Substitutions in a minibinder against Leptospira ribosome-binding factor A

Target, ribosome-binding factor A from Leptospira: MNPIRKKKLEAEIIRILATAILEGKVKDPRIFLPSFHRIEITDDLKKATVYFTALCNNNERKKLMAGLTSSAGFLTSLVGKQLHLHTNPRFTFAWDNNYIKSLEVIRLIDESKPKTLFEETHPDASEEFAEEDESLDPEEK

Starting binder, 75 residues: SGIFYYLEKMKEAFRARSVKAMYFYTGKLLEALERFIEDEGYDEEAREAARNVYSFAYIMYEIMGEELARQAAAQ

The two are predicted to dock like this:
């Protein structure tokens, strides 16, 4: 397959999958808010590995993975119909381990720092900044 | 932290099928992540992790914006 055509195909598939999820076309209740960011399609167009992330904990990740895997046949059919593909690639879904590790790092830091200090003392200062600057326009010029 | 609060709100918006609410809360998540990234009080490892999450959330944000445009144009 031509590399340029392959890149275009990958981008289109990402859009179709994301749109289908956002519109609720996939009815599995385990599916919520994934982000699809990379696809690897074999040169013969028979397999596509869809890499995805989600802003969730590990239990939610397992449920989302199961839901996407269960929906793979429907999503393959949907993509093939919309793109009029000669050969519909079989989708497999893979968690992006780097994304999961990133989310775990953020969560761990939130839990291990004294966030009770942050949350108890001045959690909202950045959200209420507009106060101090009342009224006083600089004189005109 | 506002990051995990907005994650929960995005999940609620998805269940309600409100792309507008999803777009709004994803935007708020991006703002919270940006503040985290720019806060030099956090270690480089933490800030890099936040940049990774930001990149993924931004992809979702763009797709949500396109879906809103598509919904507005749909008959």
């Amino acid at each position: 397959m031509n590399p340029i055509r392959k890149k275009k195909l990958e981008a289109e598939i990402i859009r179709i999958l994301a749109t289908a999820i956002l519109e609720g076309k996939v009815k599995d209740p385990r599916i919520f808010l994934p982000s699809f960011h990379r696809i690897e399609i074999t040169d013969d167009l028979k397999k596509a590995t869809v890499y995805f992330t989600a802003l969730c904990n590990n239990n939610e990740r397992k449920k989302l993975m199961a839901g996407l895997t269960s929906s793979a046949g429907f999503l393959t059919s949907l993509v093939g119909k919309q793109l009029h593909l000669h050969t519909n690639p079989r989708f497999t879904f893979a968690w992006d381990n780097n994304y999961i590790k990133s989310l775990e790092v953020i969560r761990l830091i939130d839990e291990s720092k004294p966030k009770t200090l942050f949350e108890e003392t001045h959690p909202d200062a950045s959200e209420e900044f507009a106060e101090e600057d009342e009224s006083l326009d600089p004189e005109e010029k | 932290s506002g990051i995990f609060y907005y994650l929960e709100k995005m999940k609620e918006a998805f269940r309600a099928r409100s792309v507008k609410a999803m777009y709004f809360y994803t935007g708020k998540l991006l703002e919270a992540l940006e503040r985290f990234i720019e806060d030099e009080g956090y270690d480089e490892e933490a800030r890099e992790a936040a940049r990774n999450v930001y990149s993924f959330a931004y992809i979702m944000y763009e797709i949500m914006g396109e879906e809103l445009a598509r919904q507005a144009a749909a008959q």

All structures and binding changes described here were computed predictions for each variant, not measurements.

Design 1. V53L, made in the starting binder, was predicted to make probably no real difference to affinity. Val53, in binder helix 3, lay against Tyr99, Ser102, Leu103 and Ile106 on a target helix. The longer leucine kept the last three but lost Tyr99, while new contacts appeared elsewhere, including a salt bridge from binder Lys20 to target Glu134. The starting binder remained the running best.

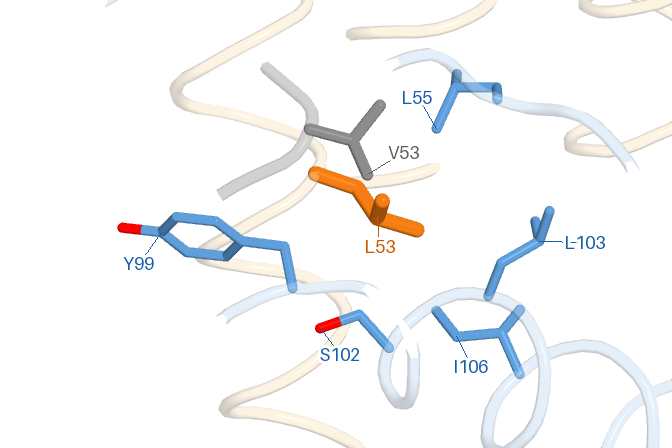
V53L, with the old side chain in gray, the new one in orange, and target Leu55, Tyr99, Ser102, Leu103 and Ile106 in blue. The close-ups each come from a single predicted structure, whose polar contacts are dashed; some don't hold up in repeat predictions, and the text doesn't count them.

Design 2. F4W was of interest because it did not move predicted binding. Phe4, in binder helix 1, rested on target Leu103, Ile106 and Arg107. Tryptophan retained Ile106 and reached Asp110 in place of the other two, so the larger ring may simply have traded one patch of the helix for another. The substitution was not kept.

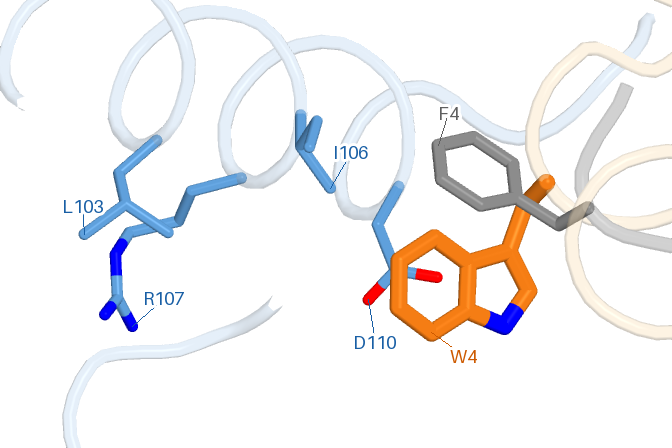
F4W beside target Leu103, Ile106, Arg107 and Asp110.

Design 3. Introducing A46W into the binder left its predicted affinity essentially unchanged. Ala46, early in binder helix 3, touched target Ile109, and tryptophan extended the contact to Val105. The site apparently had room for a large side chain but little to gain from one. Alanine was retained.

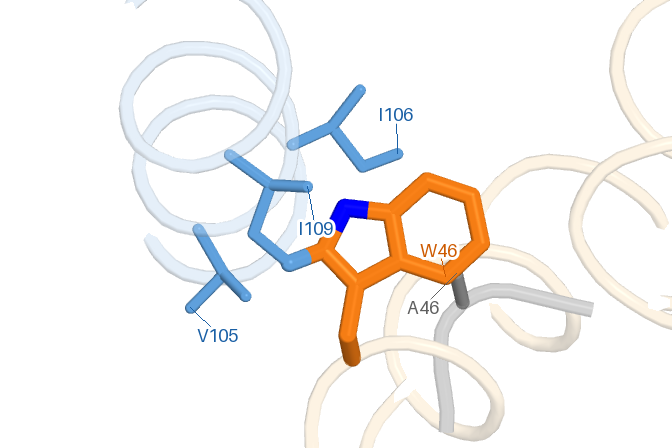
A46W with target Val105, Ile106 and Ile109.

Design 4. For F4Y, the prediction was probably no real change in affinity. Tyrosine, which adds a hydroxyl to the ring, gave up the packing of binder Phe4 on target Leu103, Ile106 and Arg107 and only grazed Asp110. The neighboring binder Ile3 picked up target Ile106, which may have compensated. The starting binder was still the running best.

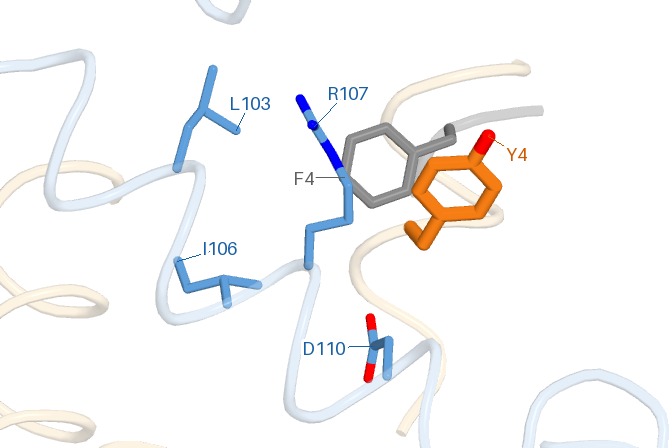
F4Y near target Leu103, Ile106, Arg107 and Asp110.

Design 5. D43P merited attention because it improved predicted binding. Asp43, in the binder loop before helix 3, had no stable contact with the target, whereas proline lay against target Ile109. A nonpolar ring plausibly suited this hydrophobic side chain better than a carboxylate did, and proline's restricted backbone may also have steadied the loop. The D43P binder became the running best.

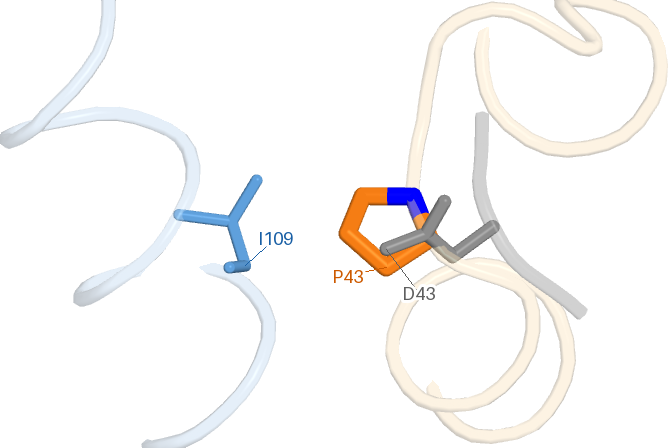
D43P and target Ile109.

Design 6. Introducing F4I into the running best decreased its predicted affinity. Isoleucine lost the contacts of binder Phe4 with target Leu103, Ile106 and Arg107 and made only glancing contact with Asp110. The shorter, branched side chain probably could not span the same helical surface. New polar contacts from binder Tyr6 and Arg35 to target Asp124 did not make up the difference, and Phe4 was kept.

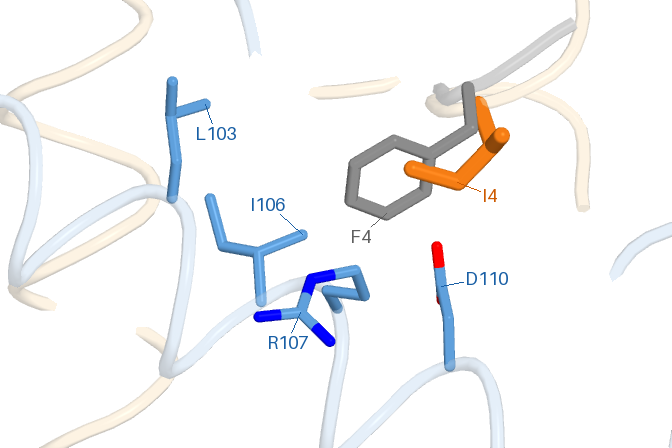
F4I alongside target Leu103, Ile106, Arg107 and Asp110.

Design 7. F4Y, now on the D43P background, was modelled as a probable loss in affinity. Tyrosine held on to target Arg107 but not to the hydrophobic Leu103 and Ile106. Unlike in design 4, binder Ile3 gained no contact with target Ile106, which might explain why the same substitution was tolerated there and costly here. It was not carried forward.

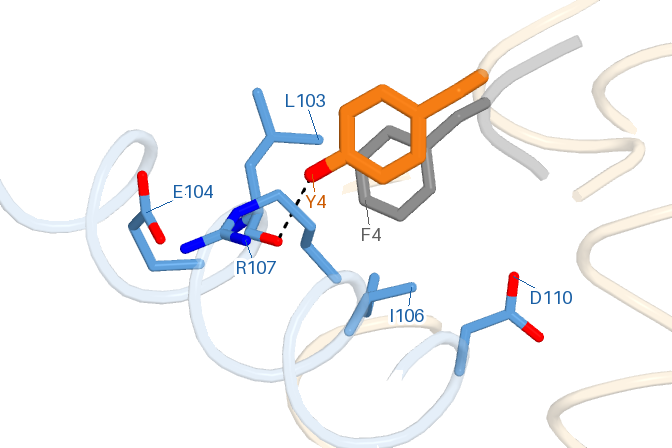
F4Y with target Leu103, Glu104, Ile106, Arg107 and Asp110.

Design 8. V53A was of note because it impaired predicted binding. In the running best, binder Val53 sat against target Leu103 and Ile106, whereas alanine scarcely reached these residues or Leu55. Binder Phe4 also lost its contact with target Leu103. Removing two methyl groups probably left this shared hydrophobic patch underfilled, and valine was retained.

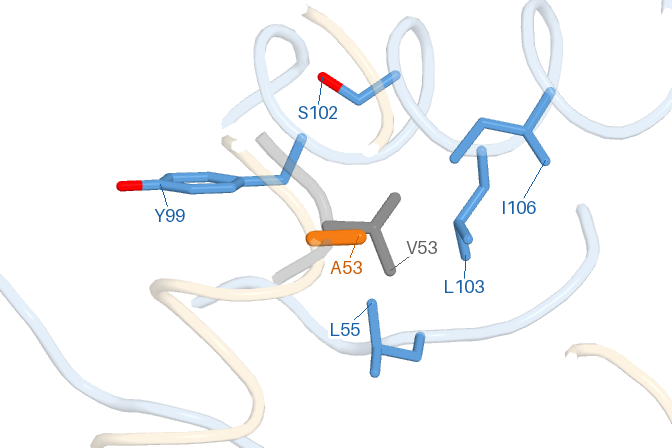
V53A among target Leu55, Tyr99, Ser102, Leu103 and Ile106.

Design 9. Introducing Y42W lowered the binder's predicted affinity. Tyr42, next to Pro43 in the binder loop, leaned on target Ile109 and Lys113. Tryptophan kept both and added Asp110, while the distant binder Glu67 lost contact with target Leu22. The local contacts did not explain the decline. The D43P binder stayed the running best.

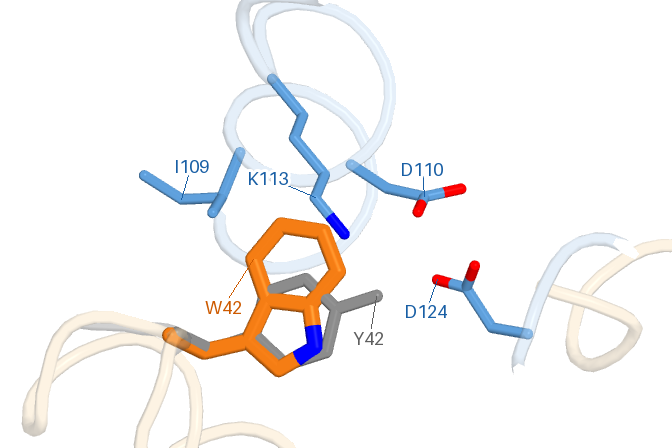
Y42W, with the old binder laid onto the new pose, near target Ile109, Asp110, Lys113 and Asp124.

Design 10. For F56I, the prediction was probably a large gain in affinity. Phe56, midway along binder helix 3, contacted target Ser35, Thr53, Leu55 and Tyr99; isoleucine contacted His37, on a target strand, and Tyr99. Elsewhere, binder Phe36 gained packing against target Ile109, and binder Arg70 a hydrogen bond to target Thr19. The smaller aliphatic side chain may have let the whole binder settle more favorably than the rigid ring allowed. D43P/F56I became the running best.

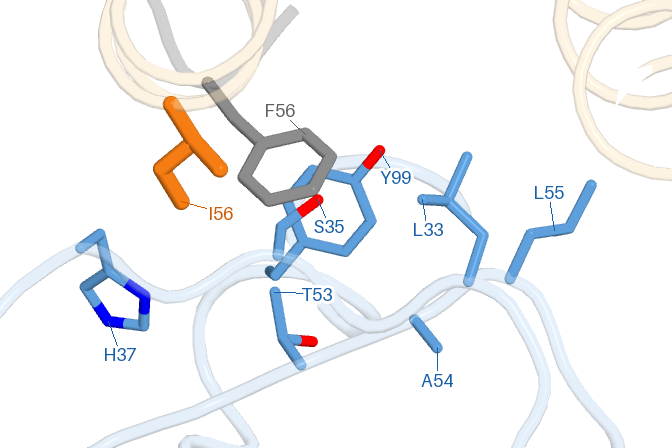
F56I with target Leu33, Ser35, His37, Thr53, Leu55 and Tyr99.

Design 11. V53L, now on the D43P/F56I background, merited attention because it greatly impaired predicted binding. Leucine kept target Leu103 and Ile106 and added Leu55 and Ser102, but again lost Tyr99. Binder Lys11 lost its hydrogen bond to the target Leu55 backbone, and binder Met22 and Ala50 parted from target Leu33 and Ile106, respectively. Because leucine had been neutral in design 1, the altered interface probably left less room for extra bulk. Val53 was kept.

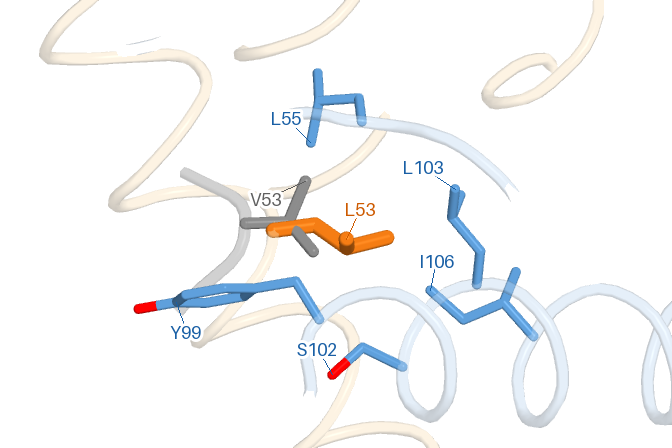
V53L beside target Leu55, Tyr99, Ser102, Leu103 and Ile106.

Design 12. Introducing A57E into the binder increased its predicted affinity. Ala57, in binder helix 3, made no lasting contact with the target. Glutamate hydrogen-bonded to target Ser35 and Tyr99 and also lay against the tyrosine. Both residues carry hydroxyl groups, natural partners for a carboxylate, and the new bonds probably outweighed the lost contact between binder Val53 and target Ile106. D43P/F56I/A57E became the running best.

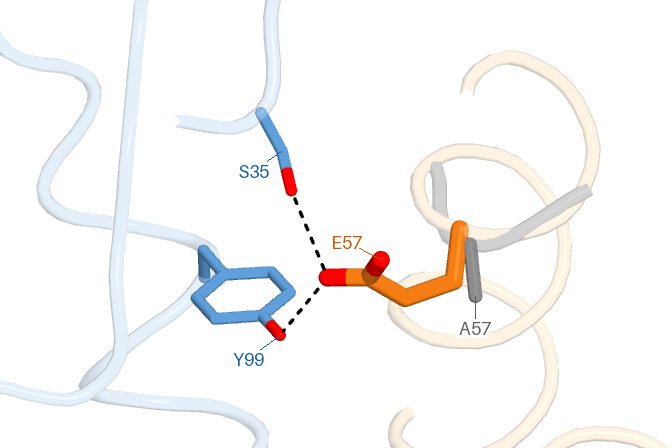
A57E with target Ser35 and Tyr99.

Design 13. E67V was modelled as a probable gain in affinity. Glu67, late in binder helix 3, had placed its negative charge close to that of target Glu23. Valine rested on both Thr19 and Glu23 of that target helix, and binder Phe14 gained a contact with target Ile31. Relief of charge repulsion was a likely cause, though the added packing may have contributed. E67V was added to the running best.

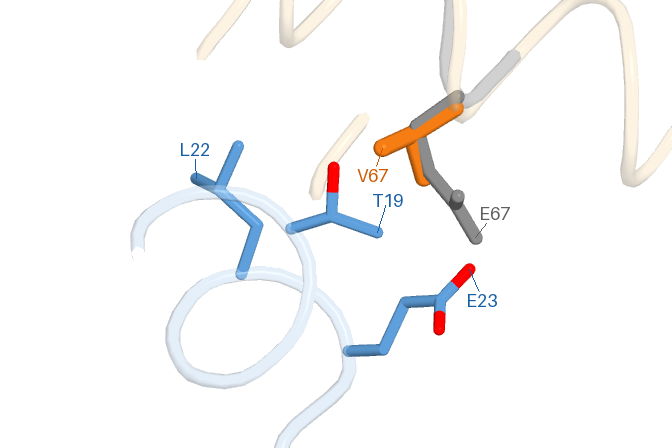
E67V near target Thr19, Leu22 and Glu23.

Design 14. A46G was of interest because it left predicted binding about where it was. Glycine gave up the packing of binder Ala46 on target Ile109 and only brushed that helix, while binder Glu45 gained a contact with target Val105. Together with the neutral tryptophan of design 3, this suggested that side-chain size mattered little here. The substitution was not kept.

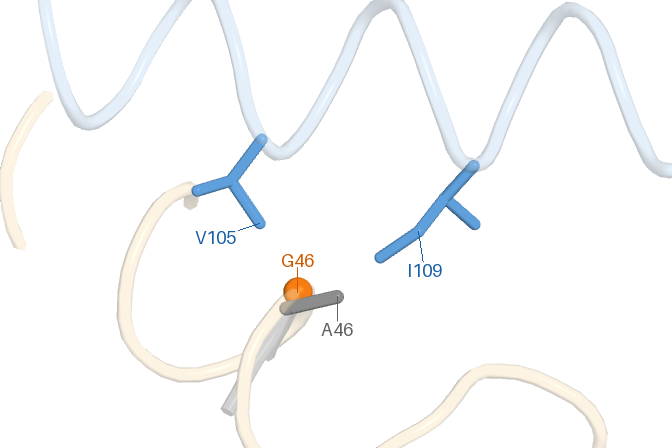
A46G alongside target Val105 and Ile109.

Design 15. Introducing M64V left the binder's computed affinity much the same. Met64, in binder helix 3, bridged target Leu22 and Leu33, and the shorter valine reached only Leu22. Among other shifts, binder Met60 took over target Leu33, while binder Glu57 lost its hydrogen bond to target Ser35. Gains and losses may have cancelled, and methionine was retained.

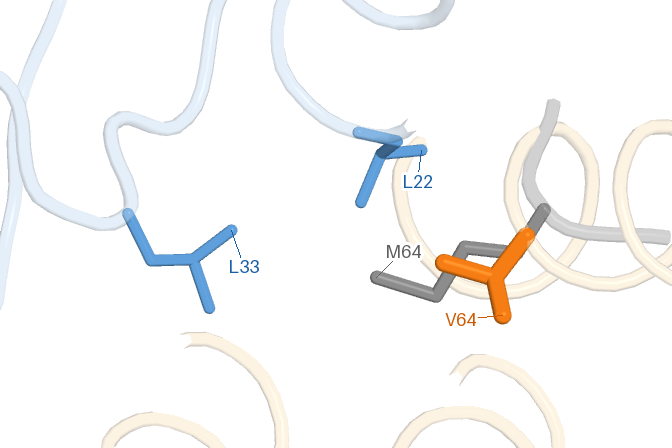
M64V with target Leu22 and Leu33.

Design 16. For A49M, the prediction was probably no real difference in affinity. Ala49, in binder helix 3, fitted against target Ser102, Val105 and Ile106. Methionine kept the first two but lost Ile106, and the hydrogen bond from binder Asn52 to target Ser102 disappeared. The longer side chain seemed tolerated but reached no new target residue, and it was not adopted.

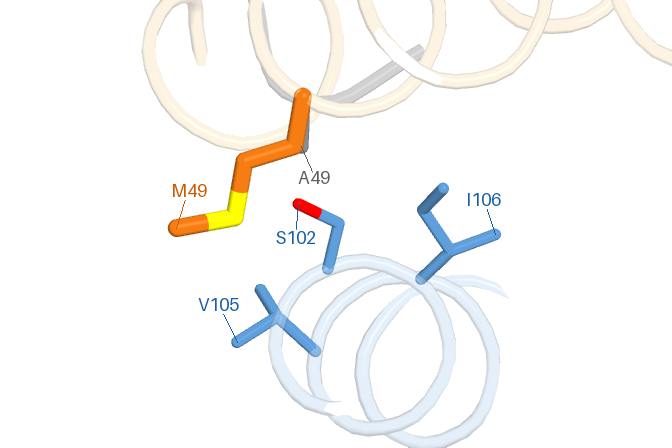
A49M beside target Ser102, Val105 and Ile106.

Design 17. P43H was of note because it did not appreciably shift predicted binding. Histidine only skimmed target Ile109, against which binder Pro43 had packed. This suggested that the gain in design 5 may have owed more to removing aspartate than to proline's packing or rigidity, although the backgrounds differed. Proline stayed in the running best.

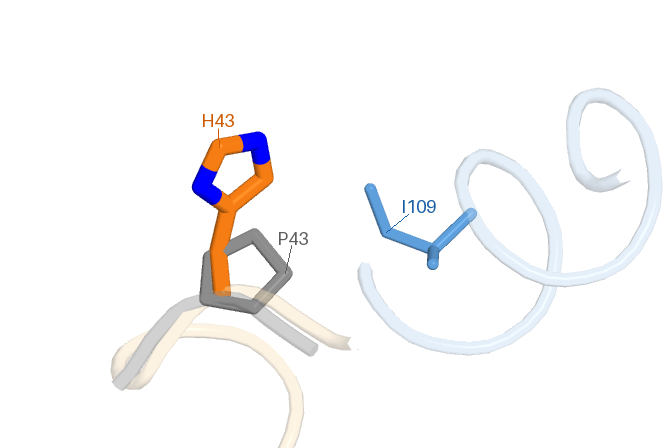
P43H and target Ile109.

Design 18. Introducing R70E left predicted affinity essentially unchanged. Arg70, near the end of binder helix 3, formed a salt bridge with target Glu23, whereas glutamate made no consistent contact with the target. The bridge probably contributed little, as is common for ion pairs exposed to water. Arginine was retained.

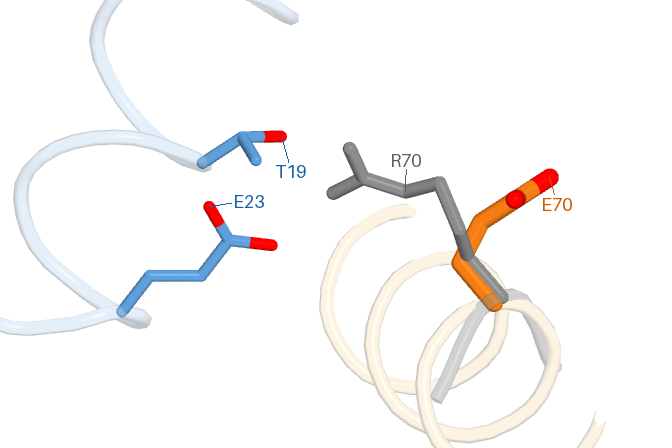
R70E near target Thr19 and Glu23.

The best design overall was D43P/F56I/A57E/E67V. It was predicted to bind far better than the starting binder, and its interface was modelled with confidence.

Final binder: SGIFYYLEKMKEAFRARSVKAMYFYTGKLLEALERFIEDEGYPEEAREAARNVYSIEYIMYEIMGEVLARQAAAQ

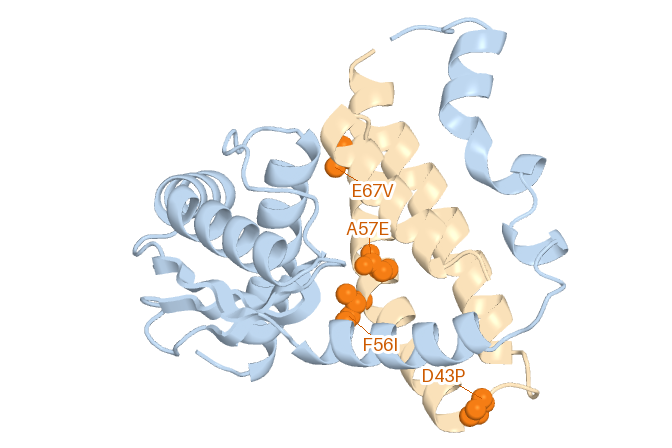
The final complex, with the target in pale blue, the binder in pale orange and the side chains that differ from the start as orange spheres.

The predictions favored a binder that covered the target helix from Tyr99 to Ile109 with well-fitted hydrophobic side chains. Phenylalanine was the most dependable residue at binder position 4, facing target Leu103 and Ile106. Valine suited position 53, where alanine appeared too small and leucine ranged from neutral to very costly. In the binder loop over target Ile109, tyrosine was preferred to tryptophan at 42, and proline to aspartate at 43, with histidine about as good as proline.

Toward the target strands, the predictions favored isoleucine over phenylalanine at binder position 56, the largest single gain, and a glutamate at 57 able to hydrogen-bond to target Ser35 and Tyr99. At position 67, opposite target Glu23, they favored the uncharged valine. Binder Met10, Phe14 and Met22 also covered target Leu33, and binder helix 2 met target Phe129, but these positions were not varied. Binder positions 46, 49, 64 and 70 tolerated the substitutions tried without benefit. The predictions argued against acidic residues at 43 and 67, extra bulk at 42, 53 and 56, and smaller side chains at 4 and 53. They also cautioned against assuming that a substitution neutral in one background would stay neutral in another.